The site on this DUF2188 domain-containing protein from an Alphaproteobacteria bacterium poses a mixed chemical problem. Glutamates on a helix and a neighboring strand lie close to aliphatic and aromatic side chains, so a binder meets both negative charge and nonpolar surface in a small area. The binder here is a 114-residue nanobody, numbered sequentially along its chain. All structures are computed, and every effect on binding is a prediction drawn from them.

Target sequence: MMLGRHVYRVHPTEQGWTVTKEGEDHPRSGFPGREEAIAEAVRLAESDEPAKVTVDNGDGTIAEEWLFGSDPVTELGA

Starting nanobody: QVQLVESGGGLVQAEGSLRLSCLVSGDIDSSYIMGWYRQAPGKQREFVARITNADFIDYADSVRGRFTISKDNSKKTLYLQMGSLQPEDTAVYYCRLTQLYSYWGQGTQVTVSS

The two are predicted to dock like this:
């Protein structure tokens, strides 16, 4: 069993922007705008630390990456 | 390294106002999120307000309409203007900056007396 950061992804769709949590089969929420989706992903990540939020460009590359909860090399708890 | 120092807390009567400041020392990236959080005794820390580098702002429902978050990029300072304060707003208020990593200040006490 492997433990790590909880990862939330914000990515564009034809209808707007979607927030997904890595490891789940379905999206968490959708929004018409990028900033609204980011706000929701950050809210989820802050209540689920240690966490990461990434914002996809839509072409497989990452525009933004923010880490919540943690920090130095020695922060990984058992 | 980034450091955050909050100031402006204190004792105030109900219905009063306070303005909190958070000074950032160190480099701020072009992409960031800044916010205010608070923790009352015996409770978990809770979100209060957040602003991004693109000036997108979000508030907790409990403070919307009473508190205003803002920033001054030239002074590297985040603000929280708190109005219509109630005893339930009593807490230690913390500033947070998130860019690649997240950073917290040490907090400033706000006490609202009835």
């Amino acid at each position: 069993m492997m433990l790590g950061r909880h990862v939330y992804r914000v990515h564009p769709t034809e209808q707007g922007w979607t927030v997904t949590k890595e490891g789940e089969d379905h999206p968490r929420s959708g929004f018409p705008g990028r900033e609204e989706a980011i706000a929701e992903a950050v809210r989820l990540a802050e209540s689920d630390e240690p966490a990461k939020v990434t914002v996809d460009n839509g072409d497989g590359t990452i525009a933004e990456e923010w880490l919540f909860g943690s920090d130095p090399v020695t922060e990984l708890g058992a | 390294q980034v450091q955050l120092v909050e100031s402006g807390g204190g004792l105030v009567q109900a219905e009063g106002s306070l303005r909190l400041s958070c000074l950032v020392s160190g480099d701020i990236d072009s992409s960031y999120i800044m916010g205010w959080y608070r923790q009352a005794p015996g409770k978990q820390r809770e979100f209060v307000a957040r602003i991004t580098n693109a000036d997108f702002i979000d508030y907790a429902d409990s403070v919307r309409g009473r508190f205003t978050i803002s920033k001054d990029n030239s002074k590297k300072t985040l603000y929280l203007q708190m109005g219509s304060l109630q005893p339930e707003d009593t807490a230690v208020y913390y500033c947070r900056l998130t860019q690649l990593y997240s950073y917290w200040g040490q907090g400033t006490q706000v006490t609202v007396s009835s």

At the start, the binder's framework Y37 hydrogen-bonds to target E46 on the helix, which CDR2 also faces. CDR1 meets the strand at target E64 and W66, and CDR3 runs along target L67 and F68. Every edit is to the binder.

The first design combines I33→V, R50→K, A54→R and R96→K. I33 rests against target V42, W66 and F68, and A54 grazes target E35. R50 touches target V42 and forms a salt bridge with E46, while R96 pairs with target E46 and E49. The set is predicted to be harmful, and no reliable binding pose emerges. A smaller nonpolar contact or the exchange of arginine's broad guanidinium for an amine could contribute, but the edits cannot be separated.

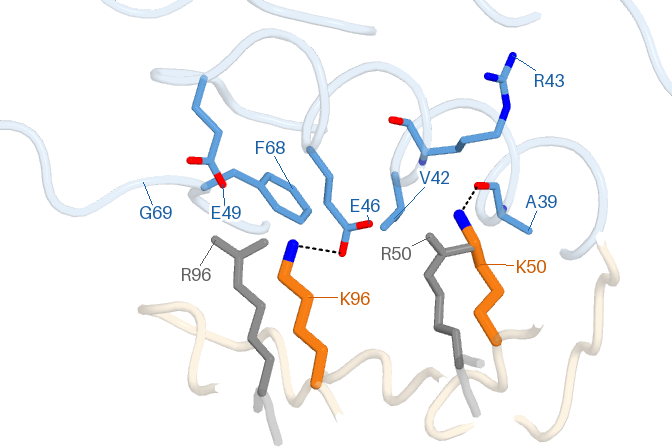
R50→K and R96→K near target V42, E46 and E49, with old side chains in gray, new ones in orange and target residues in blue. In every panel, a dashed line is a polar contact in that particular model; the text follows the consensus of the predictions, so the two can differ.

Again from the start, R96→H replaces the partner of target E46 and E49, and Y101→M replaces a ring lying against target L67. The pair is computed to be unfavorable, leaving the binder's placement uncertain. Histidine is shorter than arginine and mostly neutral, so lost salt bridges are a plausible cause, though the methionine may also matter.

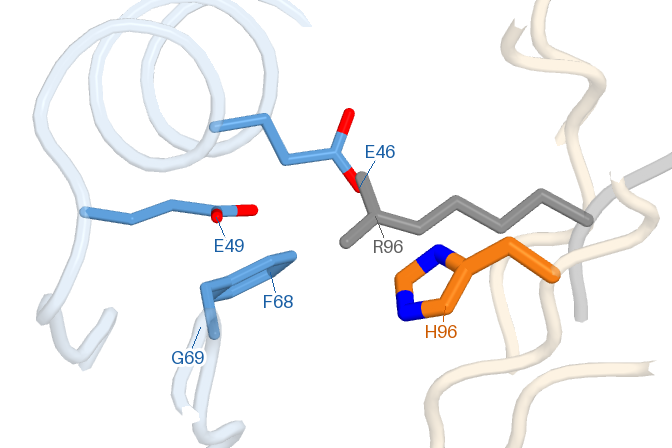
R96→H near target E46, E49 and F68.

S31→W acts alone on a CDR1 serine that hydrogen-bonds to target E64. The modelled interaction gets weaker, with no dependable pose. An indole probably fits poorly where a small hydroxyl approaches the strand.

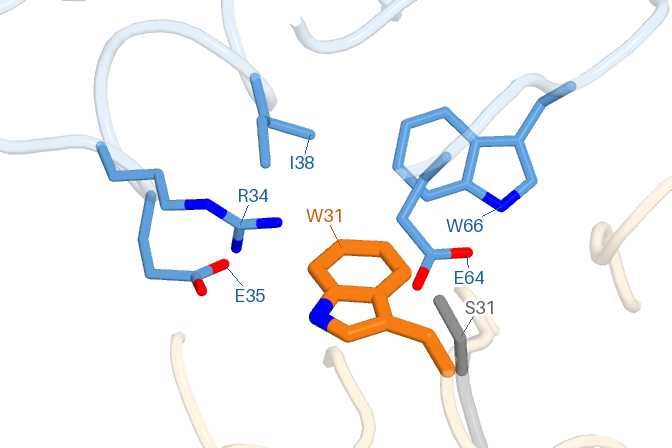
S31→W near target I38, E64 and W66.

T52→N changes a CDR2 threonine that only brushes target E35. This edit is predicted to be helpful. N52 hydrogen-bonds to E35, and binder L100 gains contact with target E65. The amide likely places a donor nearer the carboxylate than the threonine hydroxyl can. This becomes the best design so far.

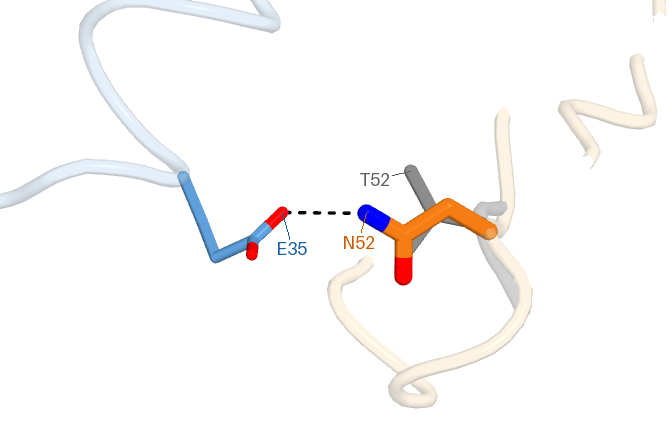
T52→N beside target E35.

On that background come S31→N, Y32→A, A54→V and T98→I. S31 here hydrogen-bonds to target E64 and W66, Y32 and A54 lightly touch target W66 and E35 respectively, and T98 lies against target W66 and F68. The modelled interaction gets stronger. N31 keeps the bond to E64 and bonds through its backbone to W66, V54 settles against E35, and I98 stays on both aromatic rings. A32 has no lasting contact, and binder L100 leaves target E65. Added nonpolar surface at 54 and 98 may explain the gain, though no edit is isolated. All four are carried forward in the best design so far.

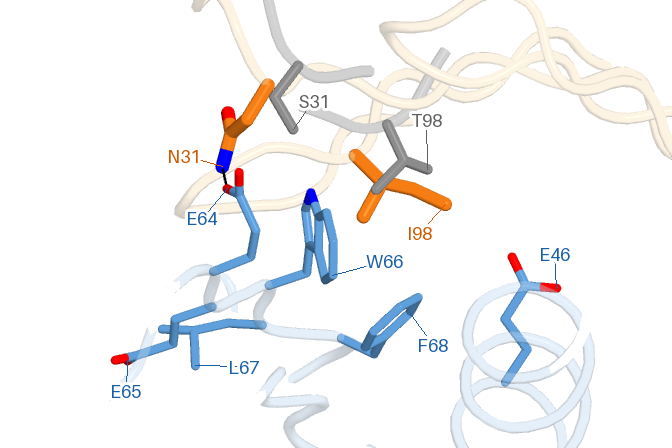
T98→I and S31→N near target E64, W66 and F68.

The next design makes N31→Q, F56→V, R96→S and I98→S. N31 bonds to target E64 and W66, F56 covers target E35 and E36, R96 pairs with target E46 and E49, and I98 sits on target W66 and F68. Together the edits are computed to be strongly unfavorable, and no trustworthy pose is found. Removing a ring, a charge and a nonpolar contact at once probably leaves too little to hold the binder in place.

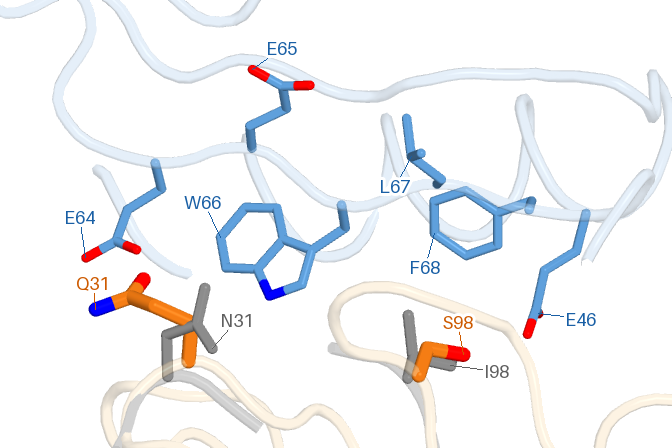
I98→S and N31→Q laid onto the earlier design's pose, near target E64, W66 and F68.

F56→I, I98→F, Y101→I and S102→R are tried together. F56 lies on target E35 and E36, I98 on target W66 and F68, and Y101 on target L67 and P72, while S102 hydrogen-bonds to the backbone of L67. The modelled interaction gets much weaker and the pose is unresolved. The first three positions remain hydrophobic, so shape may matter there, but the long, charged side chain at 102 could also be responsible.

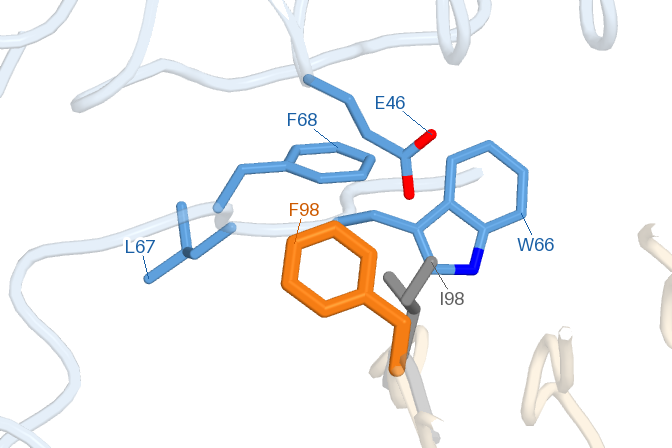
I98→F laid onto the earlier design's pose, near target W66, L67 and F68.

N52→R replaces the hydrogen-bond donor to target E35, and Y101→F removes the hydroxyl from the ring touching target L67 and P72. The pair is predicted to be very harmful. R52 forms salt bridges with target E35 and E64 but also comes close to the positive target R34. F101 retains only P72, binder V54 loses E35, and the backbone bond from binder L100 to L67 disappears. Repulsion and crowding around the arginine may outweigh its new salt bridges, although its effect is not isolated.

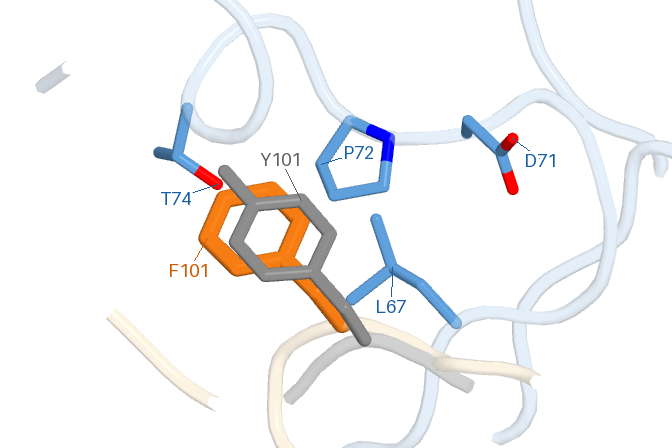
Y101→F near target L67, D71 and P72.

Another design combines V54→Y, F56→N, I98→T and Q99→M. V54 touches target E35, F56 spans target E35 and E36, I98 meets target W66 and F68, and Q99 skims target E65, W66 and L67. The result is computed to be highly unfavorable, and the binder shifts. Y54 hydrogen-bonds to target R34 and touches E35 and I38, N56 only grazes E35 and A39, and T98 and M99 keep their predecessors' partners.

In the shifted pose, binder I33, R50 and N53 gain contacts with target V42, E46 and E64 respectively. Binder N31 and N52 lose their hydrogen bonds to target E64 and E35, and binder Y37 no longer rests against target E46. The new contacts apparently do not compensate for those losses and the missing ring at 56.

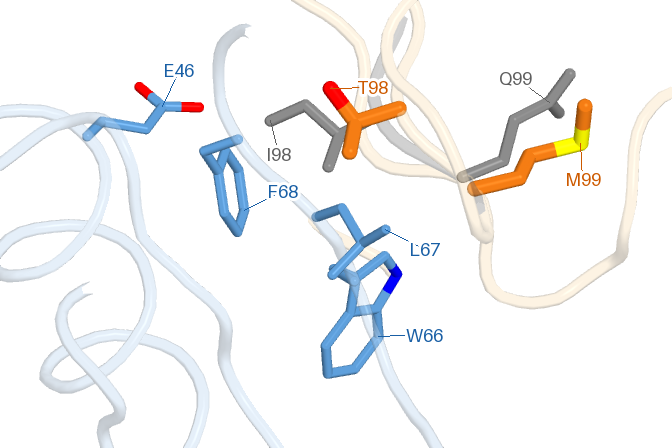
I98→T and Q99→M near target W66, L67 and F68.

F56→W alone enlarges the ring lying on target E35 and E36. It is predicted to be harmless, with essentially no change. W56 covers the same glutamates, which suggests that either flat face can rest on their methylene groups and that the extra area adds little. The best design so far keeps F56.

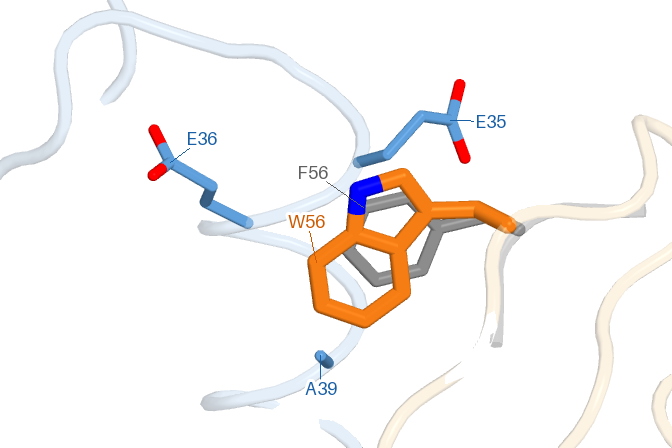
F56→W beside target E35, E36 and A39.

Next are N31→S, N52→S, V54→S and I98→Q. N31 bonds to target E64 and W66, N52 bonds to target E35, V54 leans on that same glutamate, and I98 contacts target W66 and F68. The modelled interaction gets weaker. S31 holds W66 but loses E64, while S52 and S54 both hydrogen-bond to E35. Q98 stays on the rings and bonds to the backbone of target L67, which binder S102 releases, and binder L100 gains target E65. These polar contacts may not repay the cost of shedding water and replacing nonpolar side chains.

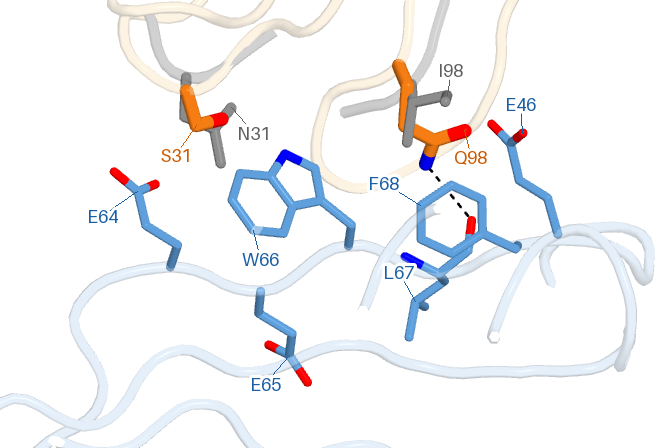
I98→Q and N31→S near target E64, W66, L67 and F68.

N52→H and R96→H put imidazoles in place of the amide bonded to target E35 and the arginine paired with target E46 and E49. This is predicted to be severely harmful, and the binder finds no well-defined position. Both designs with H96 lack a reliable pose, consistent with a need for positive charge there, but each carries a second edit.

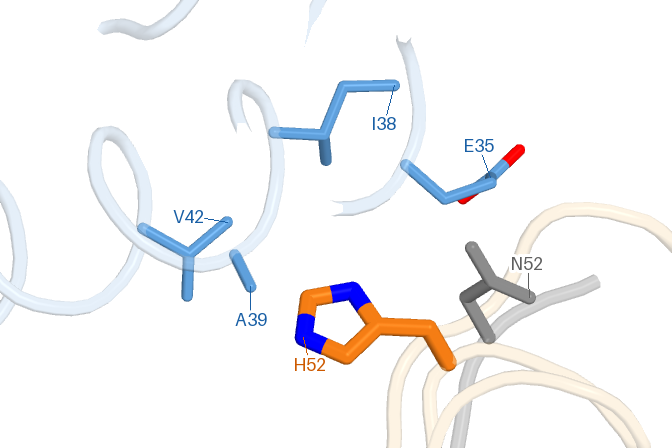
N52→H near target E35, I38 and A39.

R96→K changes the cation facing target E46 and E49, while Y101→V shrinks the residue touching target L67 and P72. The modelled interaction stays about the same. K96 keeps the salt bridge to E46 only, and V101 makes no persistent contact. Binder L100 gains target E65 and loses its backbone bond to L67. It appears that lysine can serve at 96 in this background and that the ring at 101 is dispensable. Neither edit is carried forward.

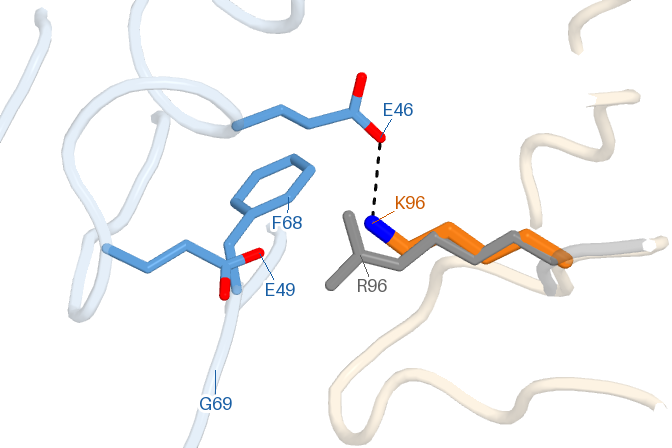
R96→K near target E46 and E49.

F56→N is now tested alone, exchanging the ring on target E35 and E36 for a small amide. The edit is computed to be strongly unfavorable. N56 has just a glancing contact with E35. This part of the helix seems to need broad coverage despite its charge, and the same edit may account for much of the loss in the earlier design with a shifted pose.

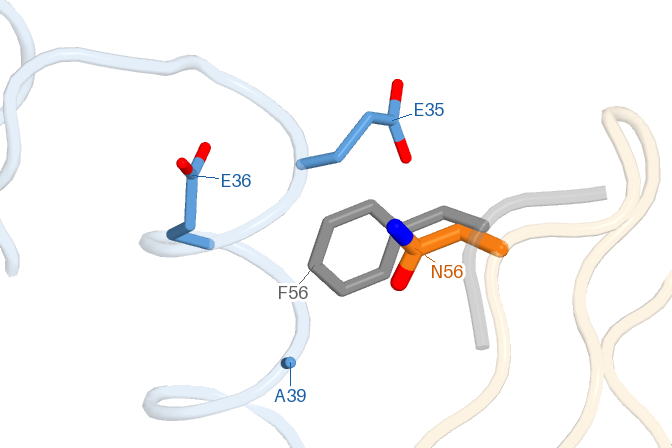
F56→N beside target E35, E36 and A39.

F56→N is then paired with S102→P, replacing both the ring over target E35 and E36 and the serine bonded to the backbone of target L67. The modelled interaction becomes far weaker, with no credible pose. Proline cannot donate a hydrogen bond and restricts the loop, but F56→N already causes a large predicted loss, so the proline's share is unclear.

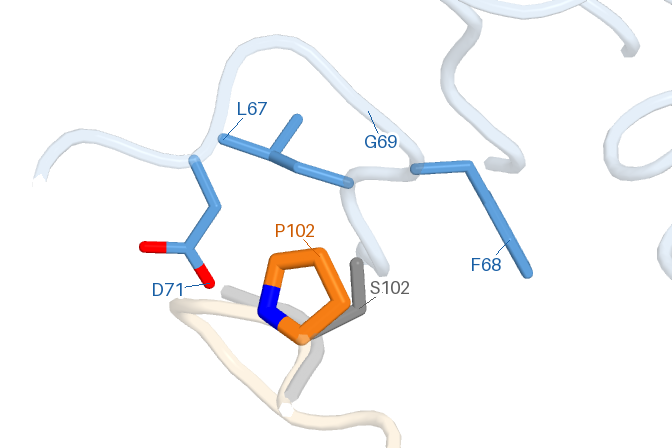
S102→P laid onto the earlier design's pose, near target L67, F68 and G69.

N31→Y and L100→F introduce rings along the strand. N31 bonds to target E64 and W66, and L100 touches target L67 and shares a backbone hydrogen bond with it. The pair is predicted to be very harmful. Y31 lies against W66 and keeps its backbone bond there but loses E64. F100 still touches L67, without the backbone bond. Together with S31→W, this suggests that position 31 suits a compact polar residue, although F100 may share the cost.

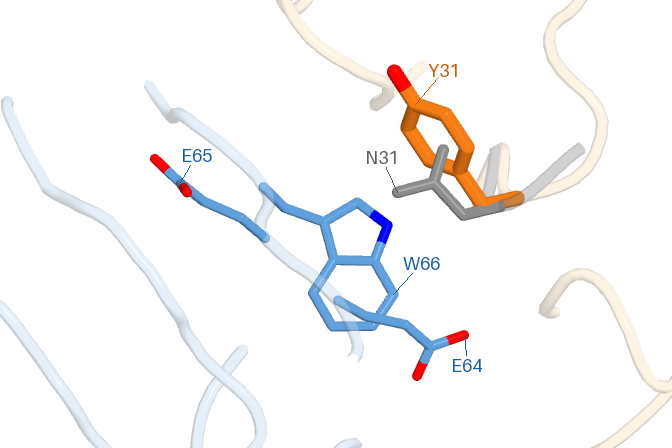
N31→Y near target E64, E65 and W66.

F56→Y adds a hydroxyl to the ring on target E35 and E36, and Y101→R replaces the ring on target L67 and P72. The combination is computed to be favorable. Y56 keeps both glutamates and also reaches target A39, while R101 only brushes L67. Binder L100 gains target E65 and gives up its backbone bond to L67. Wider coverage of the helix or added positive charge near an acidic target could help, but the contacts do not settle which edit matters. Both are kept.

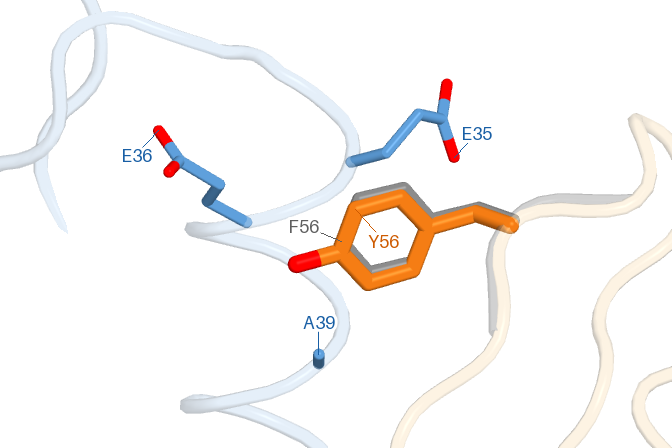
F56→Y beside target E35, E36 and A39.

This last design is the best overall, carrying S31→N, Y32→A, T52→N, A54→V, F56→Y, T98→I and Y101→R. Its modelled interaction is much stronger than that of the start, though confidence in the interface is only moderate.

Final nanobody: QVQLVESGGGLVQAEGSLRLSCLVSGDIDSNAIMGWYRQAPGKQREFVARINNVDYIDYADSVRGRFTISKDNSKKTLYLQMGSLQPEDTAVYYCRLIQLRSYWGQGTQVTVSS

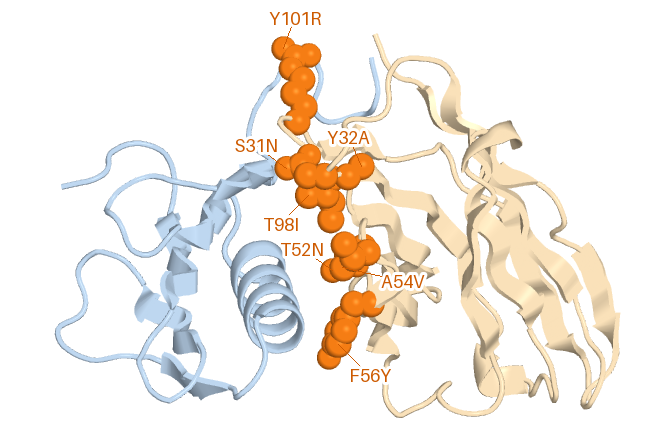
The whole final complex, with the target in pale blue, the binder in pale orange and side chains that differ from the start as orange spheres.

Along the target's helix, the predictions favor an aromatic residue at binder position 56 to cover E35, E36 and A39, and an asparagine at 52 to hydrogen-bond to E35. These positions have the clearest support from single edits, and V54 adds contact beside them. Farther along, binder Y37, R50 and R96 converge on target E46, with R50 also touching V42 and R96 reaching E49. A cation at 96 appears important, and lysine is tolerated in one setting.

Along the strand, the predictions favor a compact polar residue at binder position 31 for target E64 and W66, and aliphatic side chains at 33 and 98 against W66, with I98 also meeting F68. CDR3 hydrogen-bonds to the target backbone, in the final model from Q99 to L67 and from S102 to G69, while position 101 seems permissive. The predictions argue against losing the ring at 56 or placing a bulky ring at 31. With less certainty, they also disfavor removing the charge at 96, putting a large side chain at 52 near target R34, and trading nonpolar contacts for extra hydrogen bonds.